# Side-chain preferences of a minibinder against a fungal carbonic anhydrase

The starting design was a helical minibinder of 94 residues, modelled with its third and fourth helices lying against a carbonic anhydrase from Pleosporomycetidae.

Target sequence: MMEGFRTEVVDSHLIPSLRKPIAQILWIGCSDSGWAETRTLDLLPEEIIVHRSPGDLVSNNDLSTLSTLEYALGILKVDHIVICGHYGCRLVNTHADSSPLCEWLRSIYPPLSPSSTYTTYSQQHSDVNALYNAHRPELDALPISADRDRRLVELHVWAQTQVLLARPDIIKAQAERGLKVHGFVYDDAKDQCVDLIAGGSYHPSRGIMSVL

Starting binder: ESVEDFKKRFHELFEENLNSSLKDLLKVAKDFLKEFFAFLDSSTDLRFTRPDKEAFSVFFKRLKRGKEEGYSDDQIRLGIYFQFDMFFDNIERR

Predicted complex (target, then binder):
């Protein structure tokens, strides 16, 4: 079962500029998203390395995503990984760009029913359709379709952060050098990111440093 | 020619090769990458492009293991597409 979480707006004044000679943040965004979310947080180009994958997926084991994780963890030794989705994501909410390239990309999107031998909660919920079904009572209780779509994006990003947190290389980096993993959702209409925070455990007086 | 022009050319070139063999796509992508790195080397500080060259080196090493690790040709094609997309995104931000 996926743990509950709440959302809080990320305050860009609370995210320090690191100004280090190498990138200290791996940002995993959605290929359906633009640049606005990292600019909204005043992150300098030299502070981050950005990878965009369809639906900010890490669970599909895409070769580019895995190679970027290998580079960020092994060579750059980043201090933070951010998985950042965006409200209105066409790859999560099934809105479609009908171009041949976009149709091809969707045809190889991760399967709707897992056939993997991995049975972790996070991997079972990486499939958007399976994710909806796992949370159907909550989602169907929301009367407005747009609210359901926004909640599904939040659940998706949360699931992807849990997949990342279960990886042996991430666990090792957390234990050895204090790597932090974050789940954000960008709200284009408000030009804001929200932080997905595990339920009941938030400590605002210490939260600034734990976000980064 | 601009980074935006190279990005458009790559997307067109990739789309034209959706039905090509993986070997043919890889050749086209590597030839394009050589051209783009030459452009970047002539128009920007080499320190600026070194992280991107390192990331591609890691990617191609992992790509070599892809078939052995059970990746389908289409999954490898997707990896190539997103590695270039990552590259353009990072370069455009700088």
């Amino acid at each position: 079962m996926m743990e509950g979480f709440r959302t809080e707006v990320v305050d860009s004044h609370l995210i320090p500029s690191l100004r280090k000679p190498i990138a200290q943040i791996l940002w995993i965004g959605c290929s359906d998203s633009g640049w606005a979310e990292t600019r909204t947080l005043d992150l300098l180009p030299e502070e981050i390395i950005v990878h965009r994958s369809p639906g900010d997926l890490v669970s599909n084991n895409d070769l580019s995503t895995l190679s970027t994780l290998e580079y960020a963890l092994g060579i750059l030794k980043v201090d933070h990984i951010v998985i950042c989705g965006h409200y209105g994501c066409r790859l999560v909410n099934t809105h479609a760009d009908s171009s041949p390239l976009c149709e091809w990309l969707r045809s190889i999107y991760p399967p709707l029913s897992p056939s993997s031998t991995y049975t972790t909660y996070s991997q079972q919920h990486s499939d958007v359709n399976a994710l909806y079904n796992a949370h159907r009572p909550e989602l169907d209780a929301l009367p407005i379709s747009a609210d359901r779509d926004r909640r599904l994006v939040e659940l998706h990003v949360w699931a992807q952060t849990q997949v990342l947190l279960a990886r042996p290389d991430i666990i090792k980096a957390q234990a050895e050098r204090g790597l932090k993993v974050h789940g954000f959702v960008y709200d284009d209409a408000k030009d804001q990111c929200v932080d997905l925070i595990a339920g009941g455990s938030y400590h605002p007086s210490r939260g600034i440093m734990s976000v980064l | 020619e601009s980074v935006e022009d190279f990005k458009k050319r790559f997307h067109e070139l990739f789309e034209e090769n959706l039905n090509s063999s993986l070997k043919d796509l890889l050749k086209v992508a590597k030839d394009f990458l050589k051209e783009f790195f030459a452009f970047l080397d002539s128009s920007t500080d080499l320190r600026f492009t070194r992280p991107d060259k390192e990331a591609f080196s890691v990617f191609f090493k992992r790509l070599k293991r892809g078939k052995e690790e059970g990746y389908s040709d289409d999954q490898i094609r997707l990896g190539i597409y997103f590695q270039f997309d990552m590259f353009f995104d990072n370069i455009e931000r700088r």

Binder helix 3 ran along the target helix bearing L63, S67, E70 and Y71. Binder helix 4 reached from target W104 and I108 to the target strand spanning I49 to R52. All structures and mutational effects were inferred from computational predictions, and none was measured. Each candidate was made from, and compared with, the best design so far, called the template.

1. E15M/P51Q/F59I/L78H weakened predicted binding. In helix 3, F59 had rested on target L63, S64 and S67, whereas I59 met T68 and Y71 in a shifted pose. Binder Q51 exchanged a backbone hydrogen bond to target Y71 for contacts with I22 and A23. In helix 4, H78 kept target I108 but lost W104, while position 15 of helix 1 had no stable contact before or after. Disturbing two hydrophobic contacts may explain the loss, although no mutation was isolated.

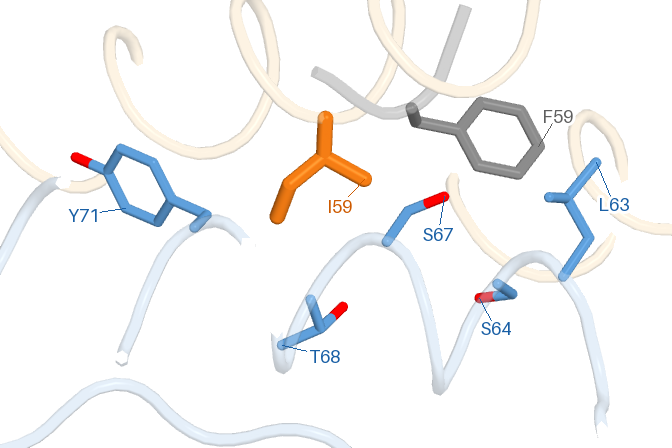
F59I beside target L63, S64, S67, T68 and Y71, with the old side chain gray, the new one orange and target residues blue. Each close-up shows one of several predicted models, with close polar atoms joined by dashes; the text counts only contacts that most of the models share.

2. V58A was strongly disfavored by the calculation. The valine in helix 3 had fitted against target S67, E70 and Y71, but alanine only grazed S67. The hydrogen bond from binder E54 to target Y71 also disappeared. Removing two methyl groups probably left a gap between the helices, which a new salt bridge from binder R47 to target E46 could not offset.

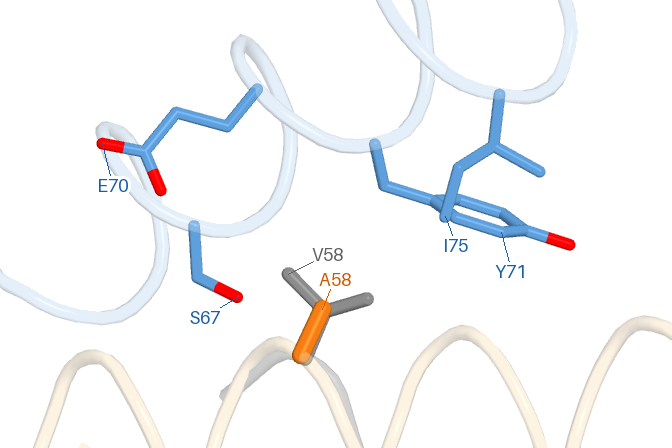
V58A with target S67, E70, Y71 and I75.

3. With R65Y/R77W/L78K/M86T, predicted binding was far weaker. Binder R65 had paired with target E70, L78 had covered target W104 and I108, and M86 had lain against target I49, H51 and T68. Binder R77 had no regular partner. The candidate could not be placed reliably, so its contacts offer no explanation, although a charged lysine would plausibly suit the hydrophobic patch poorly.

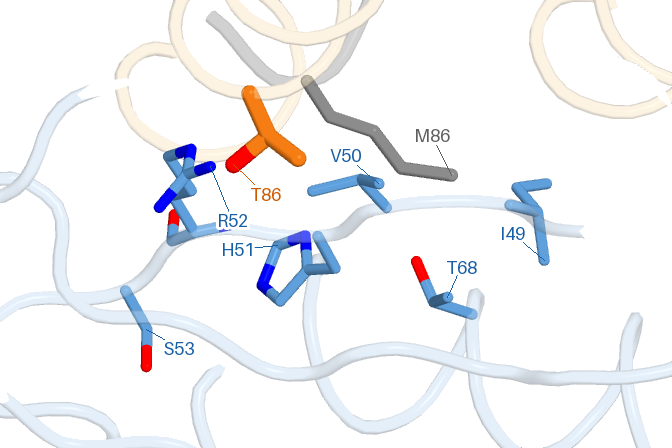
M86T laid onto the template's pose, near target I49, H51, R52 and T68.

4. L63N was expected to reduce affinity greatly. This helix 3 residue only brushed the target's own L63, whether as leucine or asparagine, so direct contacts do not explain the result. Elsewhere, target Y71 lost its hydrogen bond to binder E54 and its packing with binder V58. The leucine may have supported the binder's fold in a way that a polar amide could not.

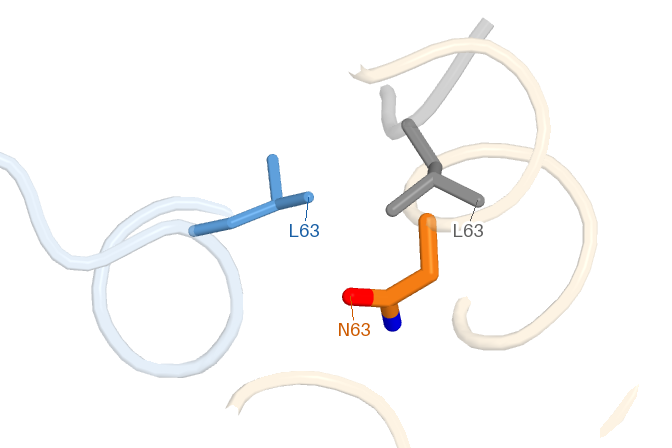
Binder L63N opposite target L63.

5. I76Y left predicted binding essentially unchanged. Both side chains, in helix 4, lay against target L63. The pose shifted, and binder R47 and R93 gained contacts, while binder F59 and R62 left target L63 and R62 lost its salt bridge to target E70. These changes may have cancelled, and the mutation was not kept.

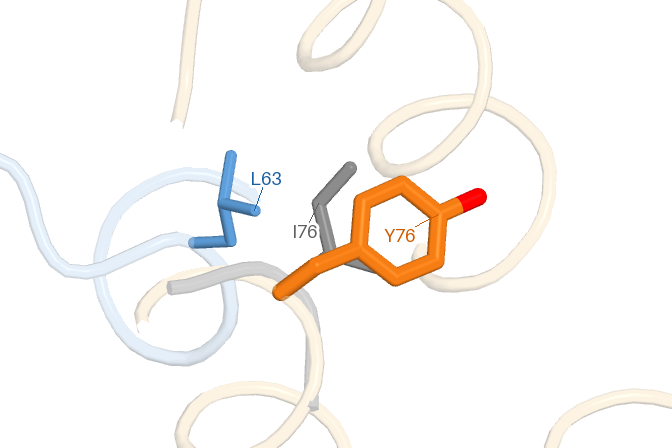
I76Y beside target L63, with the old binder laid onto the new pose.

6. The calculation heavily disfavored F59W/R62A/L78Q/F82M. Binder W59 and A62 each retained only target S67 from a broader set of partners. Binder Q78 left target W104 and I108, and M82 moved from target P54 and L105 to D62, S64 and Y109 as the pose changed. Thinner packing along both helices was a likely cause, but it cannot be assigned to one mutation.

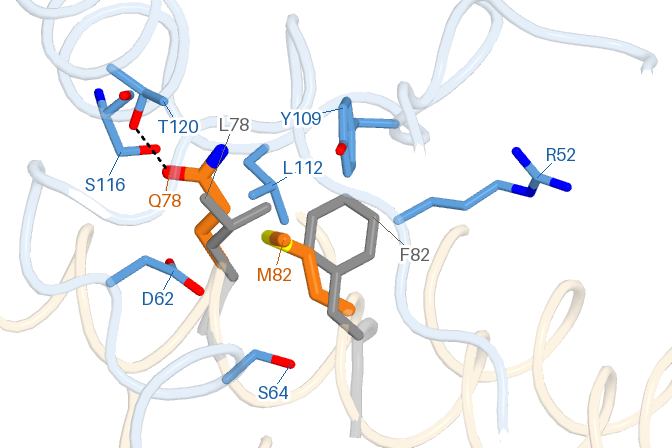
F82M and L78Q near target D62, S64, Y109 and L112, with the old binder laid onto the new pose.

7. K61R strengthened predicted binding and was carried forward in the new template. The lysine in helix 3 had made no lasting contact, whereas arginine formed a salt bridge with target E70. Since both are positively charged, the gain probably came from arginine's longer reach and its guanidinium group, which can offer a carboxylate two hydrogen bonds.

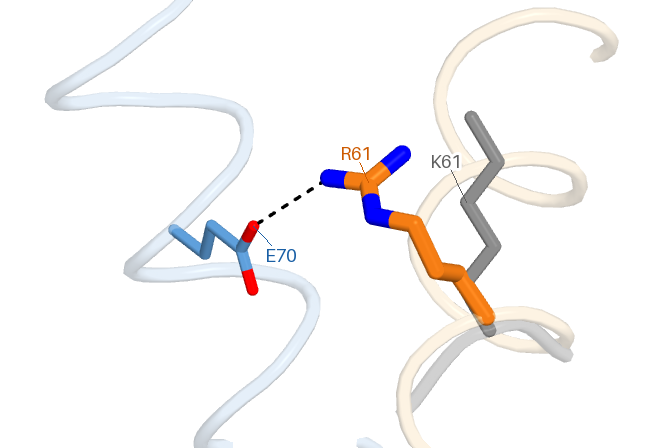
K61R and target E70.

8. F59H made predicted binding much weaker. The phenylalanine had covered target L63, S64 and S67, and with histidine no dependable binding arrangement emerged. The smaller, more polar ring was presumably a poor substitute on this part of the target helix.

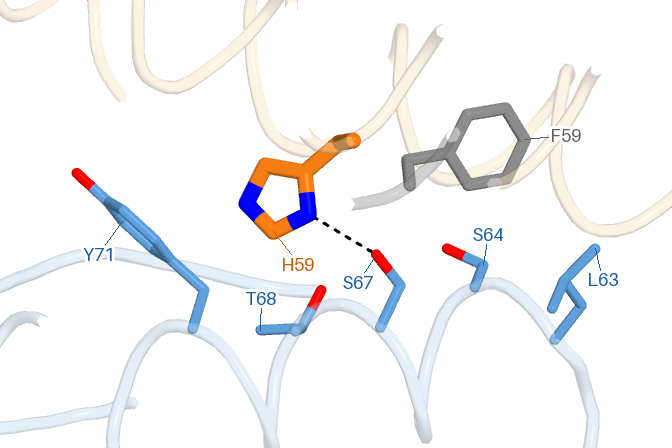
F59H with target L63, S64, S67, T68 and Y71.

9. R62I/Y71K/L78Y/M86F was neither favored nor disfavored by the calculation, and the template stood. Binder I62 lacked the salt bridge to target E70, but binder R65 formed one. In the binder loop, K71 preserved the hydrogen bond to the backbone of target N61. Binder Y78 still covered target W104 and I108, while F86 added target I49 and V50 to the methionine's contacts. Aromatic rings thus seemed acceptable at both helix 4 sites, at least in this combination.

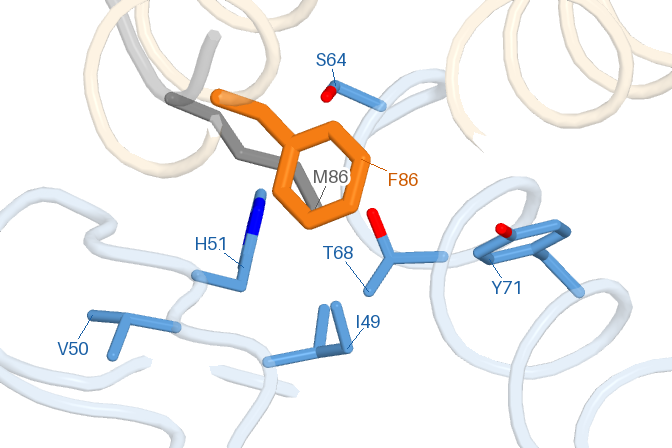
M86F among target I49, V50, H51 and T68.

10. R61Q/R62M/N90E/R93H was expected to leave affinity about the same and was not retained. Binder positions 61 and 62 both lost their salt bridges to target E70, but in the shifted pose R65 supplied one, and M62 lay along target L63, L66, S67 and E70. In helix 4, E90 lost the hydrogen bond to the backbone of target V50, while R93H removed a positive charge from beside target R52. New packing and reduced repulsion may have balanced the missing polar bonds.

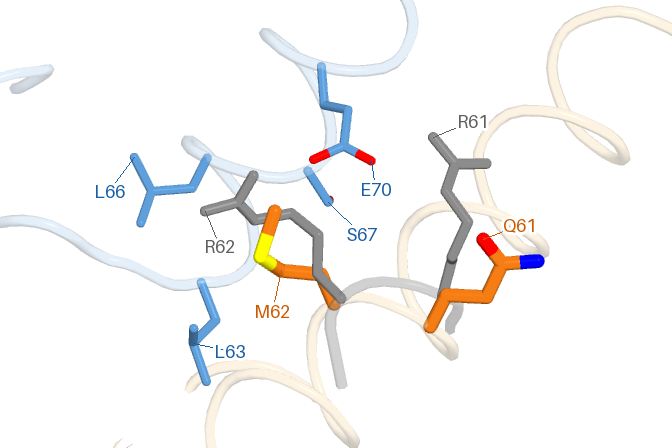
R62M and R61Q near target L63, L66, S67 and E70, with the old binder laid onto the new pose.

11. After Q75R, predicted binding was much as before, so the template was kept. The glutamine in helix 4 had touched target I108 and Y109 and hydrogen bonded to the I108 backbone. Arginine instead bonded to the backbone of target N60 and N61 in an altered pose, apparently an even trade.

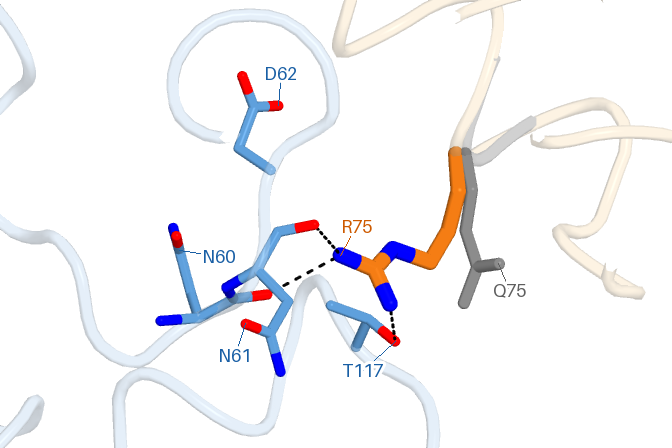
Q75R near target N60, N61, D62 and T117, with the old binder laid onto the new pose.

12. A55G/L78S/F82L/M86P was expected to reduce affinity sharply. Binder A55 had contacted target Y71, and the three helix 4 residues had together covered target W104, I108, Y109, P54, D62, H51 and T68. The candidate's placement was too uncertain to reveal new contacts. Smaller side chains offer less packing surface, and glycine and proline tend to destabilize helices, so either effect could have contributed.

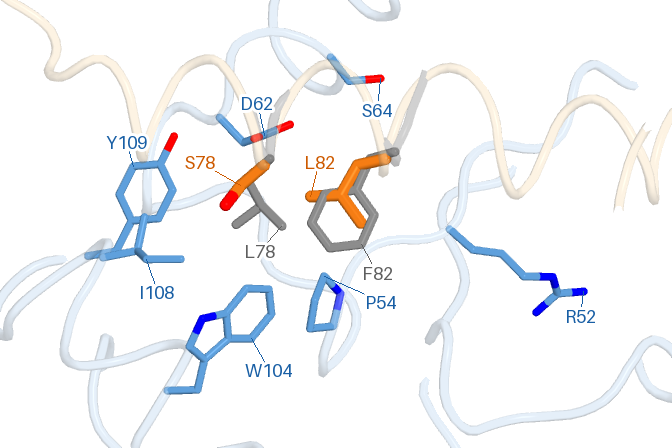
L78S and F82L laid onto the template's pose, near target P54, D62, W104, I108 and Y109.

13. Predicted binding was far weaker with F59Y. Tyrosine kept target S64 and S67 but lost L63, and binder Q75 no longer packed against target I108. As the only addition was a hydroxyl group, the site probably lacked either the room or a suitable partner for it, consistent with the earlier response to histidine.

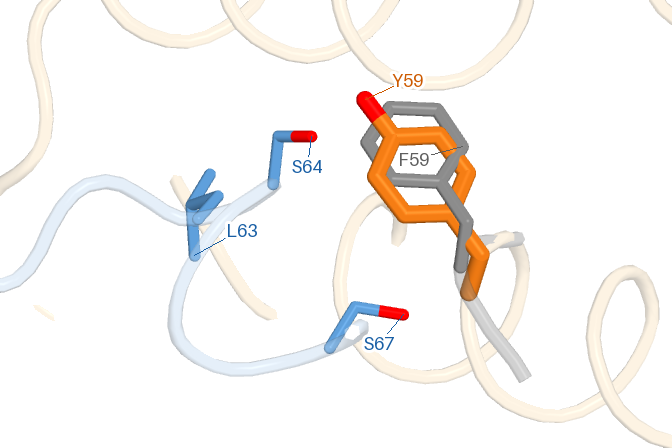
F59Y beside target L63, S64 and S67.

14. The calculation was indifferent to E54P, which was not adopted. Proline in helix 3 still leaned on target Y71 but could not make the glutamate's hydrogen bond, and binder M86 and N90 gained contact with target I49. That bond therefore appeared dispensable, suggesting that its loss was not the main problem in earlier candidates.

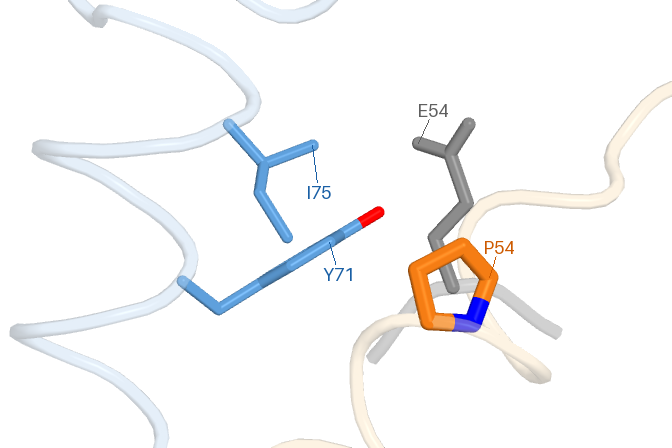
E54P with target Y71 and I75.

15. P51L/V58I/R62Y/M86N was favored by the calculation and became the template. Binder L51 gave up the backbone hydrogen bond to target Y71 and only skimmed the surface. Binder I58 held the valine's three partners with a slightly larger side chain. Binder Y62 lay on target L66, S67 and E70, replacing the salt bridge to E70 with a hydrogen bond. In helix 4, N86 kept target H51, lost T68 and bonded to the backbone of R52. Fuller packing between the helices and the new bond to the strand may both have helped, but their contributions were not separated.

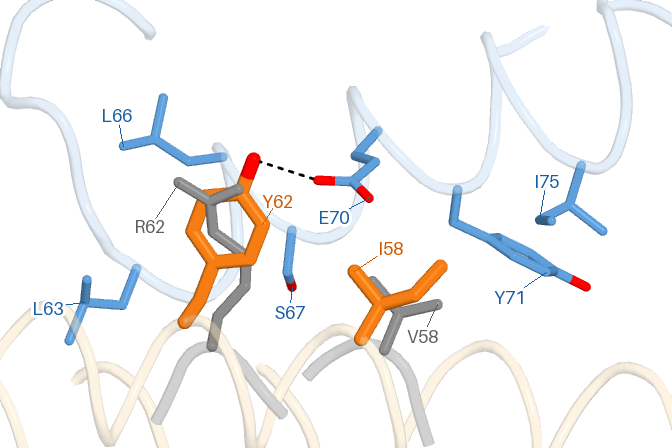
R62Y and V58I along target L63, L66, S67, E70, Y71 and I75.

The best design overall was this last candidate, which carried P51L/V58I/K61R/R62Y/M86N relative to the start. Its predicted binding was far stronger than that of the starting design, and its interface was modelled with confidence.

Final binder: ESVEDFKKRFHELFEENLNSSLKDLLKVAKDFLKEFFAFLDSSTDLRFTRLDKEAFSIFFRYLKRGKEEGYSDDQIRLGIYFQFDNFFDNIERR

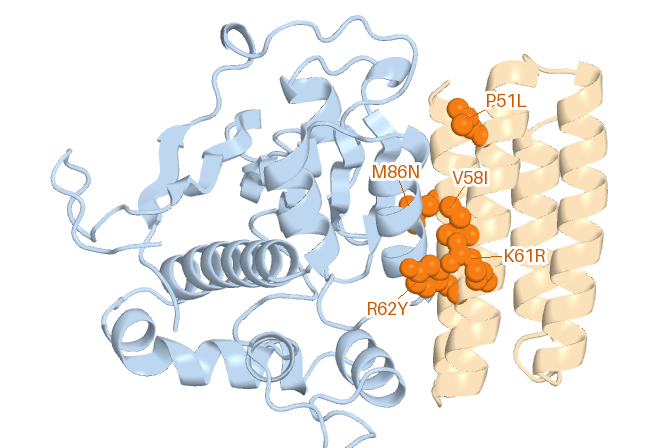
The final complex, with the target pale blue, the binder pale orange and side chains that differ from the start as orange spheres.

Overall, the predictions favored close packing of binder helix 3 against the target helix from L63 to Y71. The clearest preferences on the binder were phenylalanine at 59, a branched hydrophobic residue at 58, leucine at 63 (perhaps for structural support) and arginine over lysine at 61, facing target E70. Binder position 62 did not need a charge, since isoleucine, methionine and tyrosine were each accommodated while another arginine paired with that glutamate.

Evidence for binder positions 78 and 86 came only from combined mutations. It pointed to leucine or tyrosine at 78, over target W104 and I108, and to a residue at 86 that either packs against the target strand or hydrogen bonds to its backbone. Binder positions 54, 75 and 76 each tolerated the one substitution tried. The predictions argued against alanine at 58, histidine or tyrosine at 59 and asparagine at 63 and, less certainly, against small or strongly polar residues at 78 and glycine at 55 or proline at 86.